# Designing an antibody Fv against a single-stranded DNA-binding protein

The target is the SSB domain of single-stranded DNA-binding protein from Mesorhizobium japonicum.

Target sequence (residues named without a prefix): VNKVILVGNLGADPEIRRLNSGEPVVNIRIATSESWRDKNSGERKEKTEWHNVVIFNEGIAKVAEQYLKKGMKVYVEGQLQTRKWQDQTGADKYTTEVVLQRFRGEL

Starting Fv (heavy chain H: and light chain L:, each numbered sequentially): VH: EVQLVQSGAEVKKPGSSVKVSCKASGGTYDINASSWVRQAPGQGLEWMGAIVINYGMPNYAQKFQGRVTITADESTSTAYMELSSLRSEDTAVYYCARPGTFKDSRLYWGQGTLVTVSS VL: NFMLTQPHSVSESPGKTVTISCTRSSGEKITNYVQWYQQRPGSAPTTVIYEASKRPSGVPDRFSGSIDSSSNSASLTISGLKTEDEADYYCQSYDSSLYEAVFGGGTKLTVL

In silico complex, binder last:
Amino acid sequence: VNKVILVGNLGADPEIRRLNSGEPVVNIRIATSESWRDKNSGERKEKTEWHNVVIFNEGIAKVAEQYLKKGMKVYVEGQLQTRKWQDQTGADKYTTEVVLQRFRGEL
Amino acid sequence: EVQLVQSGAEVKKPGSSVKVSCKASGGTYDINASSWVRQAPGQGLEWMGAIVINYGMPNYAQKFQGRVTITADESTSTAYMELSSLRSEDTAVYYCARPGTFKDSRLYWGQGTLVTVSS
Amino acid sequence: NFMLTQPHSVSESPGKTVTISCTRSSGEKITNYVQWYQQRPGSAPTTVIYEASKRPSGVPDRFSGSIDSSSNSASLTISGLKTEDEADYYCQSYDSSLYEAVFGGGTKLTVL
């Protein structure tokens, strides 16, 4: 099973792009945060993780474009995918994203 | 600048298949798509399908579903379109197209590949 | 699914202005995702307008594009016509229900 669930806040307005066919692709970044009290110091600690989400689902992409804004809290269900690409020097790079496939996903 | 170079012209018999390649140089290596469009003699442009290269996500026009396979090889920056069960009406120039940069949705087009299907 | 309708041909004199229409059939409204391609005889198409109104670098500013929501259409306008503008012109949009690109039938522009 490959399913990822994220609940967090948008770090920026969604970035909307179109493939050459016209198919929309929406990128969002979601911040998830944990906080706890450090037993040694008594201080409140916080850790934030950033997650890249790519939306190919047309209905979800439309909702994201119309309604989502920086700071909003969102729930996302998608699949984890790591893609390979090469930078300008020819070095292999890997990017891990939560992908909402065509006809799949929840937002 | 993106440059797209396609494989050479082919002559095929009905019932066979053809695989056309499209090699890209330049451009971005982030999210890319490779589209395939054909044009029969004296006719307009007809979209066949595309692949989102980095995700391996092909999408085919309903007319070609079951006969077309679009693939990509990221290591060589090459996309492929294979059309099977060829008929005489598949005689056309086959173009590949893709965007130049991540934020630029204009198409760059290959030079075209003539595929002639004759009995 | 929908169709994009273009006039079969248009003609106009050098120096004048021509407009080529691209009308989306009934159903969903036309969006800003409209591409315009120029194809000279024997050549591959090239992009002259993308996203309804944007020009790629290298395309003269006498090429412009627009959307008219009331008629559910897009338009390509070429001012200051030159003989080199004689070509076939295609509009393209997107069918969101099928995830497919849709091309208009093409318009042959003749510059007399």

All structures and binding changes here come from a model's predictions of the interface, not from measurements.

## The heavy-chain loops and CDR-L3

Problem 1. What does H:Thr28Ser, in CDR-H1, do to the starting design?

Solution. It is predicted to weaken binding, so the starting design remains the current lead. H:Thr28 has no stable contact with the target, yet without its methyl group the antibody cannot be placed reliably. The contacts do not explain why.

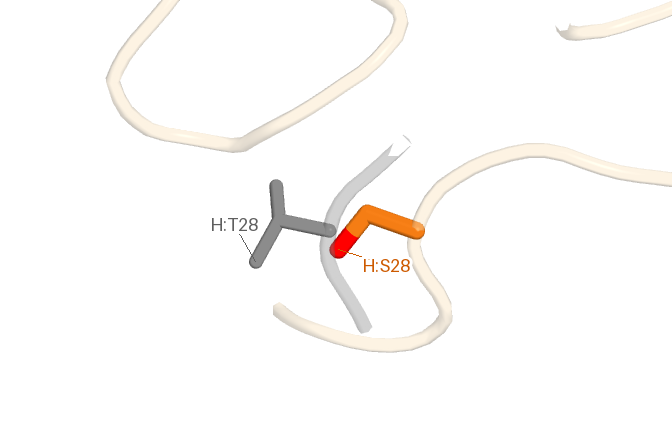
H:Thr28Ser, with no target residue near enough to draw; close-ups show old side chains in gray, new ones in orange and target residues in blue. Only one of the repeated predictions is pictured each time, with dashes for its possible hydrogen bonds; a bond that most other predictions lack is treated as absent in the text.

Problem 2. How does H:Ile31Tyr + H:Ala33Ser fare in the same loop?

Solution. The variant is a poorer predicted binder and is dropped. In the current lead, H:Ile31 rests against Arg17 and H:Ala33 against Leu19; after substitution, the binding arrangement is uncertain. Extra bulk or a hydroxyl beside leucine may disturb these nonpolar contacts, but the two effects cannot be separated.

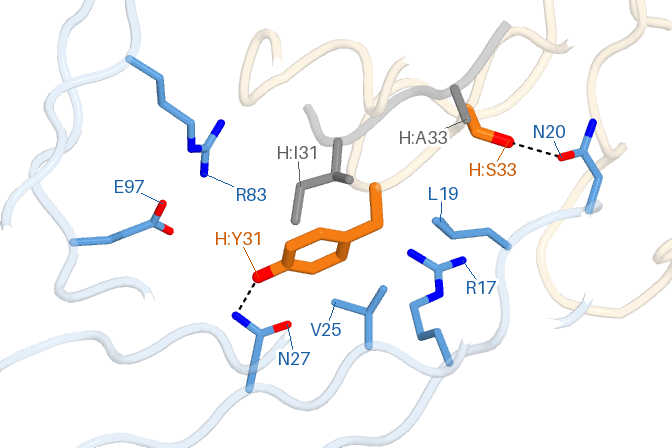
H:Ile31Tyr + H:Ala33Ser, with target residues including Arg17, Leu19 and Asn20.

Problem 3. What follows from L:Tyr99His in CDR-L3?

Solution. Predicted binding is about the same, and tyrosine stays. Its ring touches Glu23, Glu58, Arg102 and Phe103, and it hydrogen-bonds to the Glu58 backbone. The smaller histidine touches and hydrogen-bonds to Glu58 alone. New contacts elsewhere, such as H:Val52 with Leu19, may offset the lost reach.

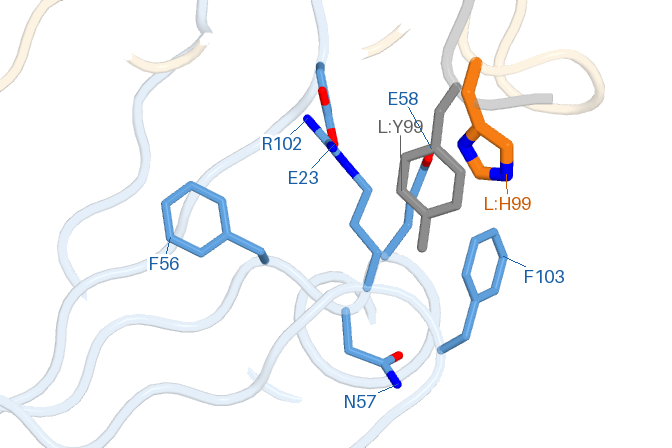
L:Tyr99His among target residues including Glu23, Glu58, Arg102 and Phe103.

Problem 4. How does the interface respond to H:Met57Tyr in CDR-H2?

Solution. The modelled interface deteriorates, so methionine is retained. It lies against Phe56, Gln101 and Arg102, where a flexible chain may fit more easily than a rigid ring. This is tentative, since the variant has no dependable placement.

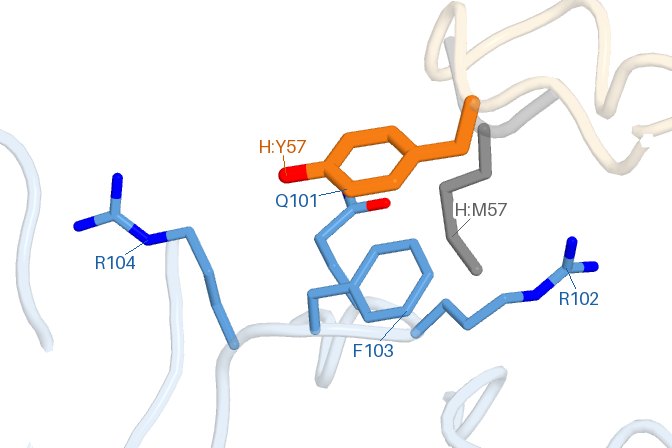
H:Met57Tyr near target Gln101, Arg102 and Phe103, with the old binder laid onto the new pose.

## Around target Arg17 to Gly22

Problem 5. What is the effect of H:Ser35Asn in CDR-H1?

Solution. The predicted effect is neutral, and the current lead stands. Both residues hydrogen-bond to Asn20, and the larger asparagine also nestles against it. Elsewhere, H:Tyr29 gains contact with Arg17 while H:Pro58 and H:Asn59 lose Arg102, which suggests an even trade.

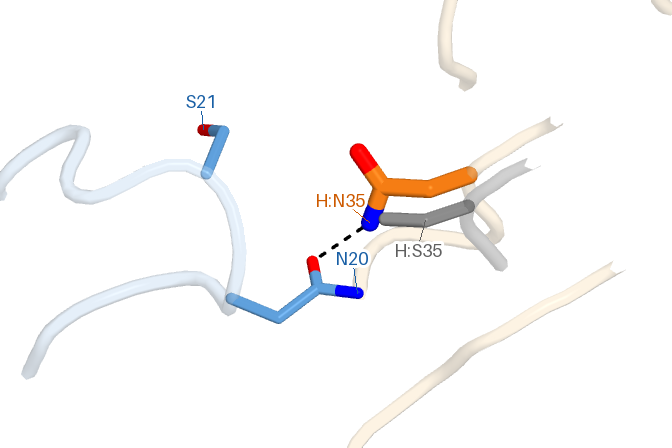
H:Ser35Asn beside target Asn20 and Ser21.

Problem 6. What happens with H:Pro99Glu in CDR-H3?

Solution. The modelled interface improves greatly, and this variant becomes the current lead. Proline touches only Asn20. Glutamate contacts Leu19 too, hydrogen-bonds to the Asn20 backbone and forms a salt bridge with Arg17. Its length and polar tip plausibly engage groups that proline cannot. The antibody also shifts, bringing H:Ile31 against Val25 and Val54, so the gain may not be wholly local.

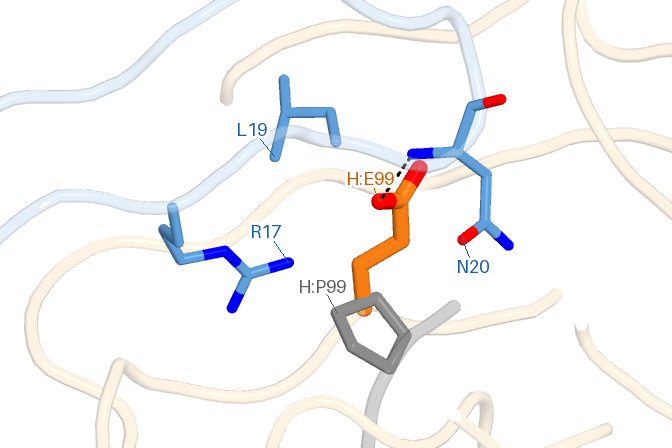
H:Pro99Glu with target Arg17, Leu19 and Asn20.

Problem 7. How does H:Thr28Ser + L:Tyr33Asp, spanning CDR-H1 and CDR-L1, compare with the current lead?

Solution. It is predicted to bind far worse and is discarded. L:Asp33 keeps tyrosine's contact with Arg18 and adds a salt bridge to it, while H:Ser28 loses threonine's faint contact with Gln88. A new charge pair thus guarantees nothing. Losing the ring may hurt, but H:Thr28Ser is unfavorable alone in the starting design, so either could contribute.

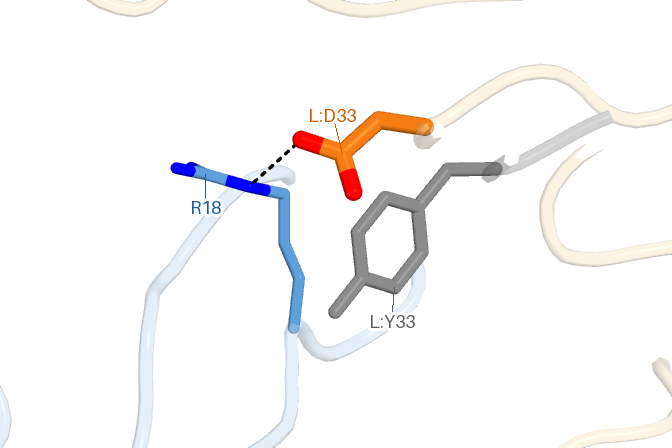
L:Tyr33Asp beside target Arg18.

Problem 8. What does L:Tyr94Gly do in CDR-L3?

Solution. Predicted binding hardly changes, and the substitution is not adopted. Tyrosine's contacts with Ser21 and Gly22 give way to a hydrogen bond between the glycine and Asn20 backbones. In this pose, that bond may compensate for the missing ring.

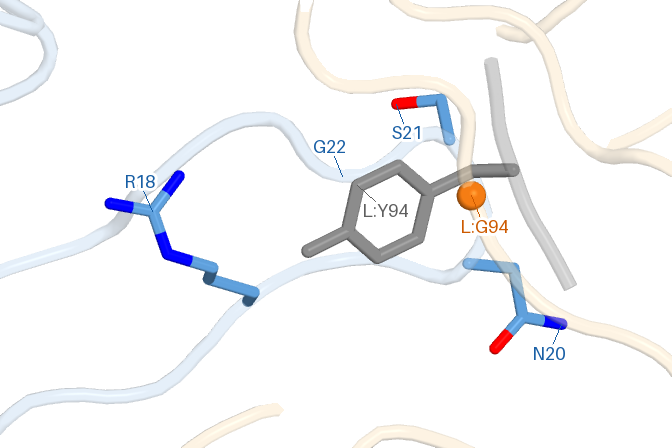
L:Tyr94Gly with target Arg18, Asn20, Ser21 and Gly22.

Problem 9. What comes of L:Tyr33Trp + L:Glu100Asp, in CDR-L1 and CDR-L3?

Solution. The variant is a comparable predicted binder, leaving the current lead in place. Tryptophan keeps the Arg18 contact, reaches Leu19 and hydrogen-bonds to its backbone. Meanwhile, the backbone hydrogen bond from L:Glu100 to Ser21 dwindles to a marginal contact with aspartate. A gain and a loss may cancel, though this pair cannot establish that.

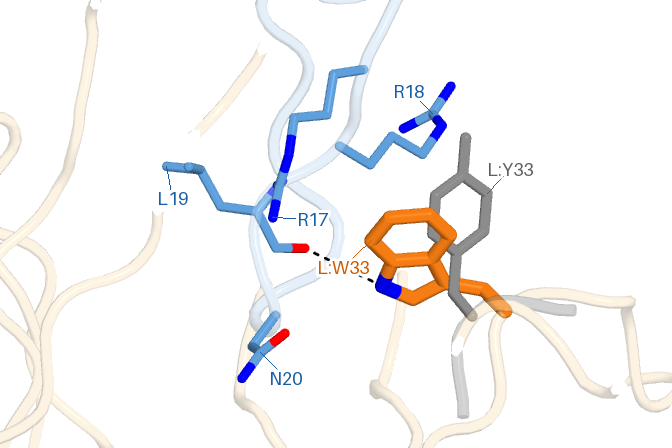
L:Tyr33Trp alongside target Arg17, Arg18, Leu19 and Asn20.

Problem 10. How does L:Glu100Gln fare on its own?

Solution. The predicted effect is negligible, and glutamate stays. Either residue hydrogen-bonds to Ser21 backbone to backbone, which probably explains why the side chain's charge matters little.

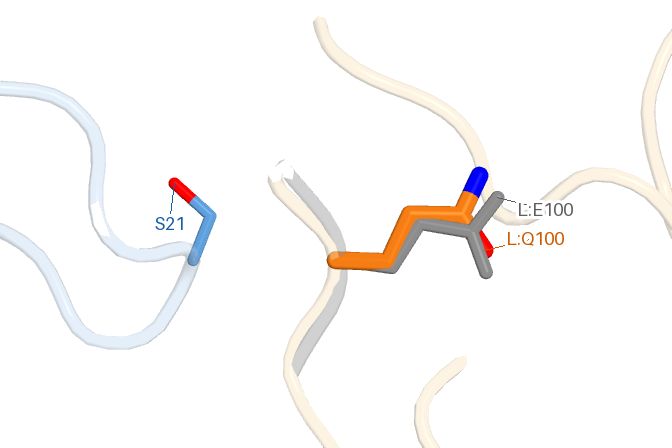
L:Glu100Gln next to target Ser21.

## CDR-H3 and CDR-H2

Problem 11. What results from H:Phe102Tyr + H:Ser105Tyr in CDR-H3?

Solution. The pair is predicted to weaken binding and is set aside. H:Phe102 lies across Glu15, Ile16, Arg17, Val25 and Asn27, whereas its replacement finds no lasting contact as the antibody shifts. Either residue at H:105 only grazes Arg17. The added hydroxyl at H:102 may be hard to bury, but neither substitution is tested alone.

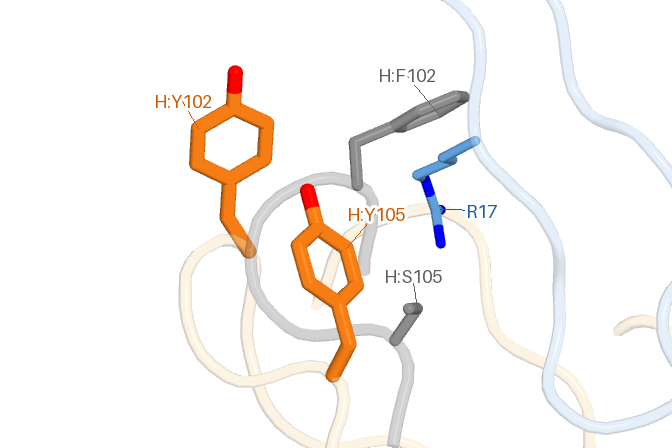
H:Phe102Tyr + H:Ser105Tyr near target Arg17, with the old binder laid onto the new pose.

Problem 12. What does H:Val52Ile + H:Gly100Phe do across CDR-H2 and CDR-H3?

Solution. It is predicted to strengthen binding, and both substitutions enter the current lead. Isoleucine retains valine's contact with Phe56 and reaches Leu19, bridging hydrophobic side chains. H:Phe100 loses glycine's backbone hydrogen bond to Arg17 and has no consistent target partner. The pose moves, bringing H:Thr28 and H:Tyr29 against Gln86. Better hydrophobic filling, a reshaped CDR-H3 or both could be responsible.

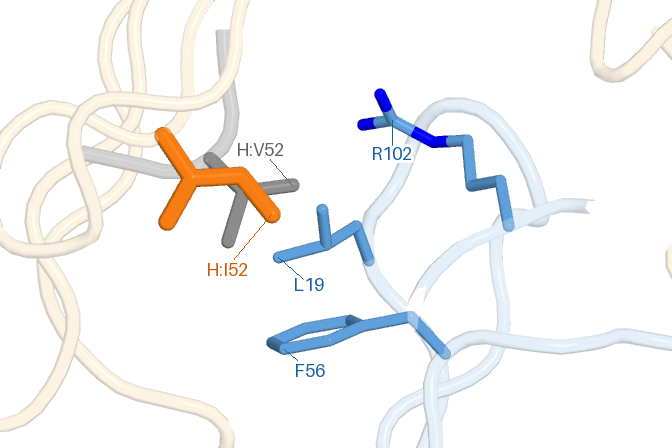
H:Val52Ile with target Leu19, Phe56 and Arg102.

## Where both chains meet the Asn20 loop

Problem 13. What is the effect of L:Tyr33His in CDR-L1?

Solution. The predicted effect is slightly negative, so histidine is not kept. Tyrosine now touches Arg18, Asn20 and Gly22 and hydrogen-bonds to the backbones of Leu19 and Asn20. Histidine touches and hydrogen-bonds to Arg18 only. The smaller ring seems less able to span this turn.

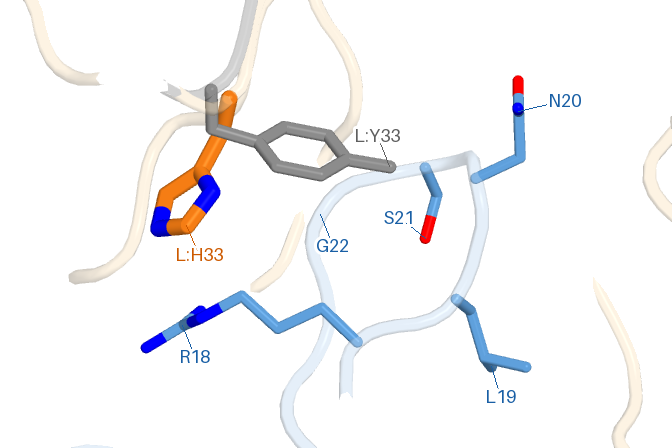
L:Tyr33His beside the target stretch from Arg18 to Gly22.

Problem 14. What is the effect of L:Tyr33Trp by itself?

Solution. This variant is a slightly better predicted binder and becomes the current lead. Tryptophan adds Ser21 to tyrosine's contacts, keeping the hydrogen bond to the Asn20 backbone but not that to Leu19. Framework residue L:Tyr37 also gains a hydrogen bond to Asn20. Broader coverage may explain the small gain; the neutral result in Problem 9 involves another lead and an accompanying substitution.

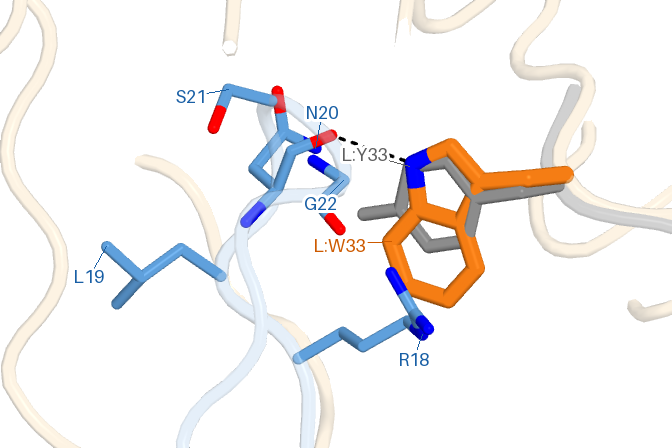
L:Tyr33Trp beside the target stretch from Arg18 to Gly22.

Problem 15. How does H:Glu99Ser in CDR-H3 compare?

Solution. The modelled interface deteriorates, and glutamate is retained. In the current lead it no longer pairs with Arg17, but still lies against Leu19 and Asn20 and hydrogen-bonds to the Asn20 backbone. Serine merely brushes Asn20, suggesting that it is too short for this role.

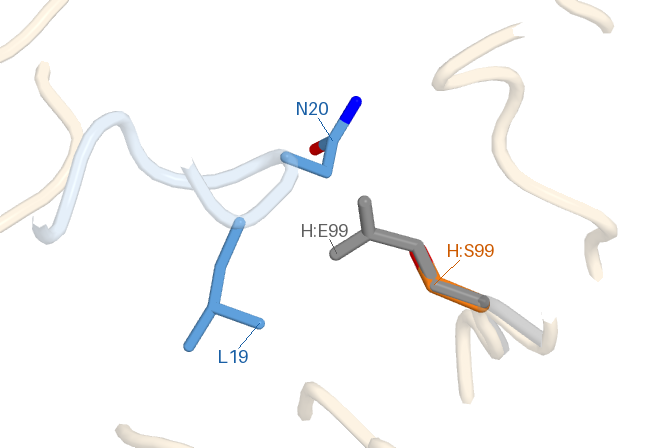
H:Glu99Ser with target Leu19 and Asn20.

Problem 16. What follows from L:Tyr94Ser in CDR-L3?

Solution. The variant is predicted to bind far worse and is rejected. Tyrosine now covers Ser21, Gly22 and Glu23 and hydrogen-bonds to Glu58. Serine keeps only Ser21, and the antibody shifts, rearranging the CDR-H1 contacts around Gln86. Glycine may be tolerated in Problem 8 because the ring does less in that lead, and because glycine supplies a backbone hydrogen bond that serine lacks here.

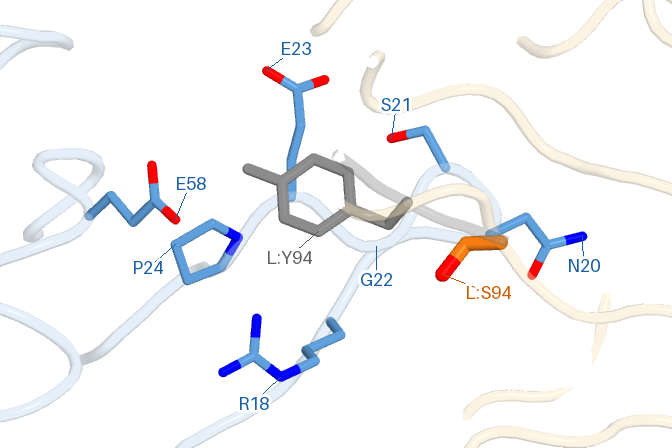
L:Tyr94Ser among target residues including Ser21, Gly22, Glu23 and Glu58.

## The target's strands and adjoining loop

Problem 17. What happens with H:Phe102Leu in CDR-H3?

Solution. The modelled interface improves slightly, making this the current lead. Leucine preserves phenylalanine's contacts with Arg17, Leu19 and Val25, giving up Arg18. Elsewhere, H:Met57 regains Arg102, while L:Tyr94 loses its hydrogen bond to Glu58. An aliphatic side chain appears sufficient for this largely nonpolar patch, though the contacts do not clearly explain its edge.

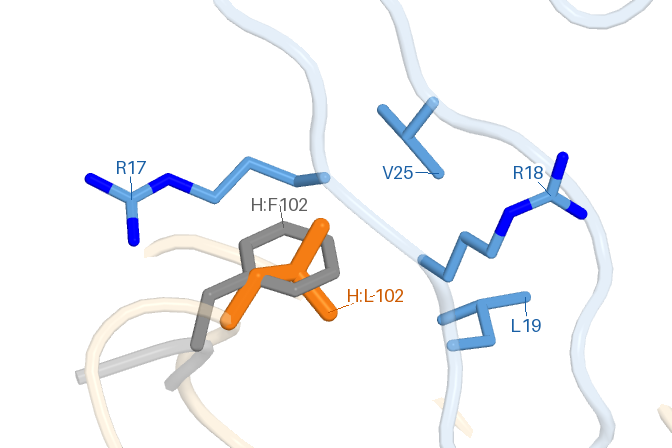
H:Phe102Leu with target Arg17, Arg18, Leu19 and Val25.

Problem 18. How does H:Tyr29Trp + H:Asp30Val fare in CDR-H1?

Solution. The predicted effect is negative, and neither substitution is kept. The backbone hydrogen bonds to Gln86 and Arg83 survive, but tryptophan loses tyrosine's contact with Trp85, and valine cannot reproduce aspartate's salt bridge with Arg83. Either loss could account for the decline.

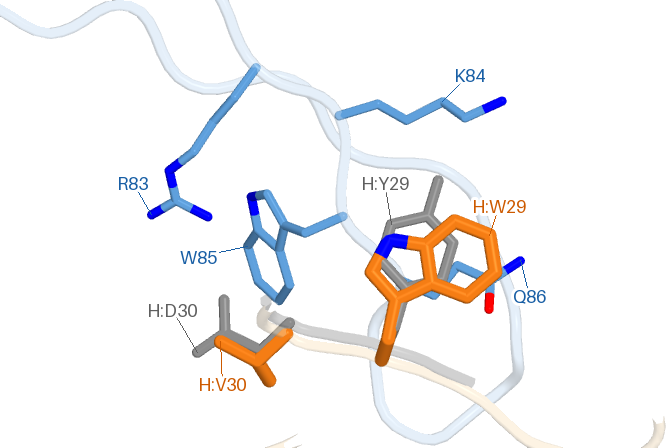
H:Tyr29Trp + H:Asp30Val along target Arg83, Lys84, Trp85 and Gln86.

Problem 19. What comes of H:Glu99Gln + L:Trp33Tyr, in CDR-H3 and CDR-L1?

Solution. Predicted binding is essentially unchanged, and the current lead stands. Glutamine lies less closely against Asn20 but keeps the hydrogen bond to its backbone and the Leu19 contact. Tyrosine likewise gives up close contact with Asn20, yet hydrogen-bonds to the backbones of Leu19, Asn20 and Gly22. Reach and hydrogen bonding may matter more than charge at H:99, although the two substitutions could offset each other.

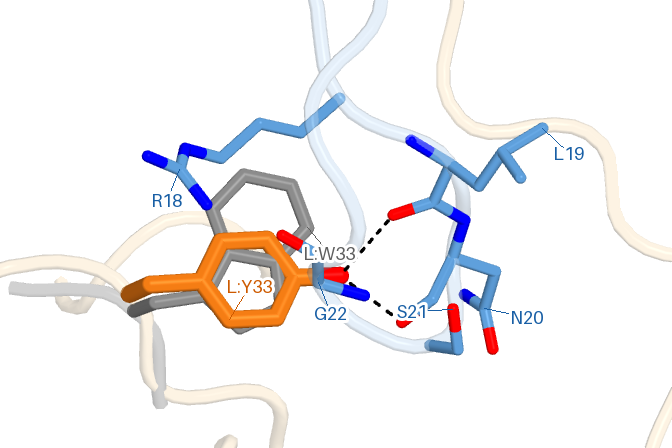
L:Trp33Tyr beside the target stretch from Arg18 to Gly22.

## The interface as a whole

The best design is the variant from Problem 17, carrying H:Val52Ile + H:Pro99Glu + H:Gly100Phe + H:Phe102Leu + L:Tyr33Trp. It is a far better predicted binder than the starting Fv, and its interface is modelled with confidence.

Final sequence: VH: EVQLVQSGAEVKKPGSSVKVSCKASGGTYDINASSWVRQAPGQGLEWMGAIIINYGMPNYAQKFQGRVTITADESTSTAYMELSSLRSEDTAVYYCAREFTLKDSRLYWGQGTLVTVSS VL: NFMLTQPHSVSESPGKTVTISCTRSSGEKITNWVQWYQQRPGSAPTTVIYEASKRPSGVPDRFSGSIDSSSNSASLTISGLKTEDEADYYCQSYDSSLYEAVFGGGTKLTVL

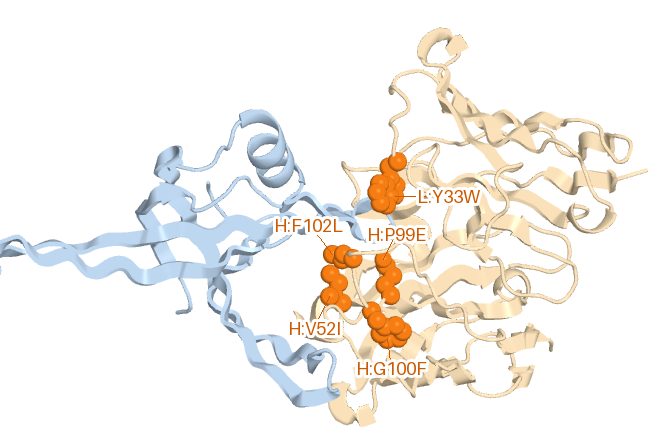
The whole final complex, with the target pale blue, the binder pale orange and side chains that differ from the start as orange spheres.

The predictions favor a binder that encloses the target's Arg17 to Pro24 segment with both chains. At H:99 they favor a long polar side chain that reaches Leu19 and hydrogen-bonds to the Asn20 backbone: glutamate, or possibly glutamine. Large aromatics suit the turn, with tryptophan narrowly ahead of tyrosine at L:33, and tyrosine at L:94 in the final pose. L:Tyr37 and L:Gln92 add hydrogen bonds there.

Nonpolar side chains are favored nearby: leucine at H:102 against Leu19 and Val25, methionine at H:57 against Phe56, and isoleucine at H:52, though its benefit is seen only together with H:Phe100. Along Arg83 to Gln86, the predictions support keeping H:Tyr29 and acidic H:Asp30. H:Tyr55, never varied, links Phe56, Arg83 and Glu97, while L:99 accepts tyrosine or histidine beside Glu58.

The predictions disfavor proline or serine at H:99, serine at L:94 or H:28, tyrosine at H:57 and, mildly, histidine at L:33. Aspartate at L:33 and tyrosine at H:31 or H:102 are suspect only from paired substitutions. Because a residue's role changes as the pose moves, a position that looks tolerant in one lead needs checking again in the next.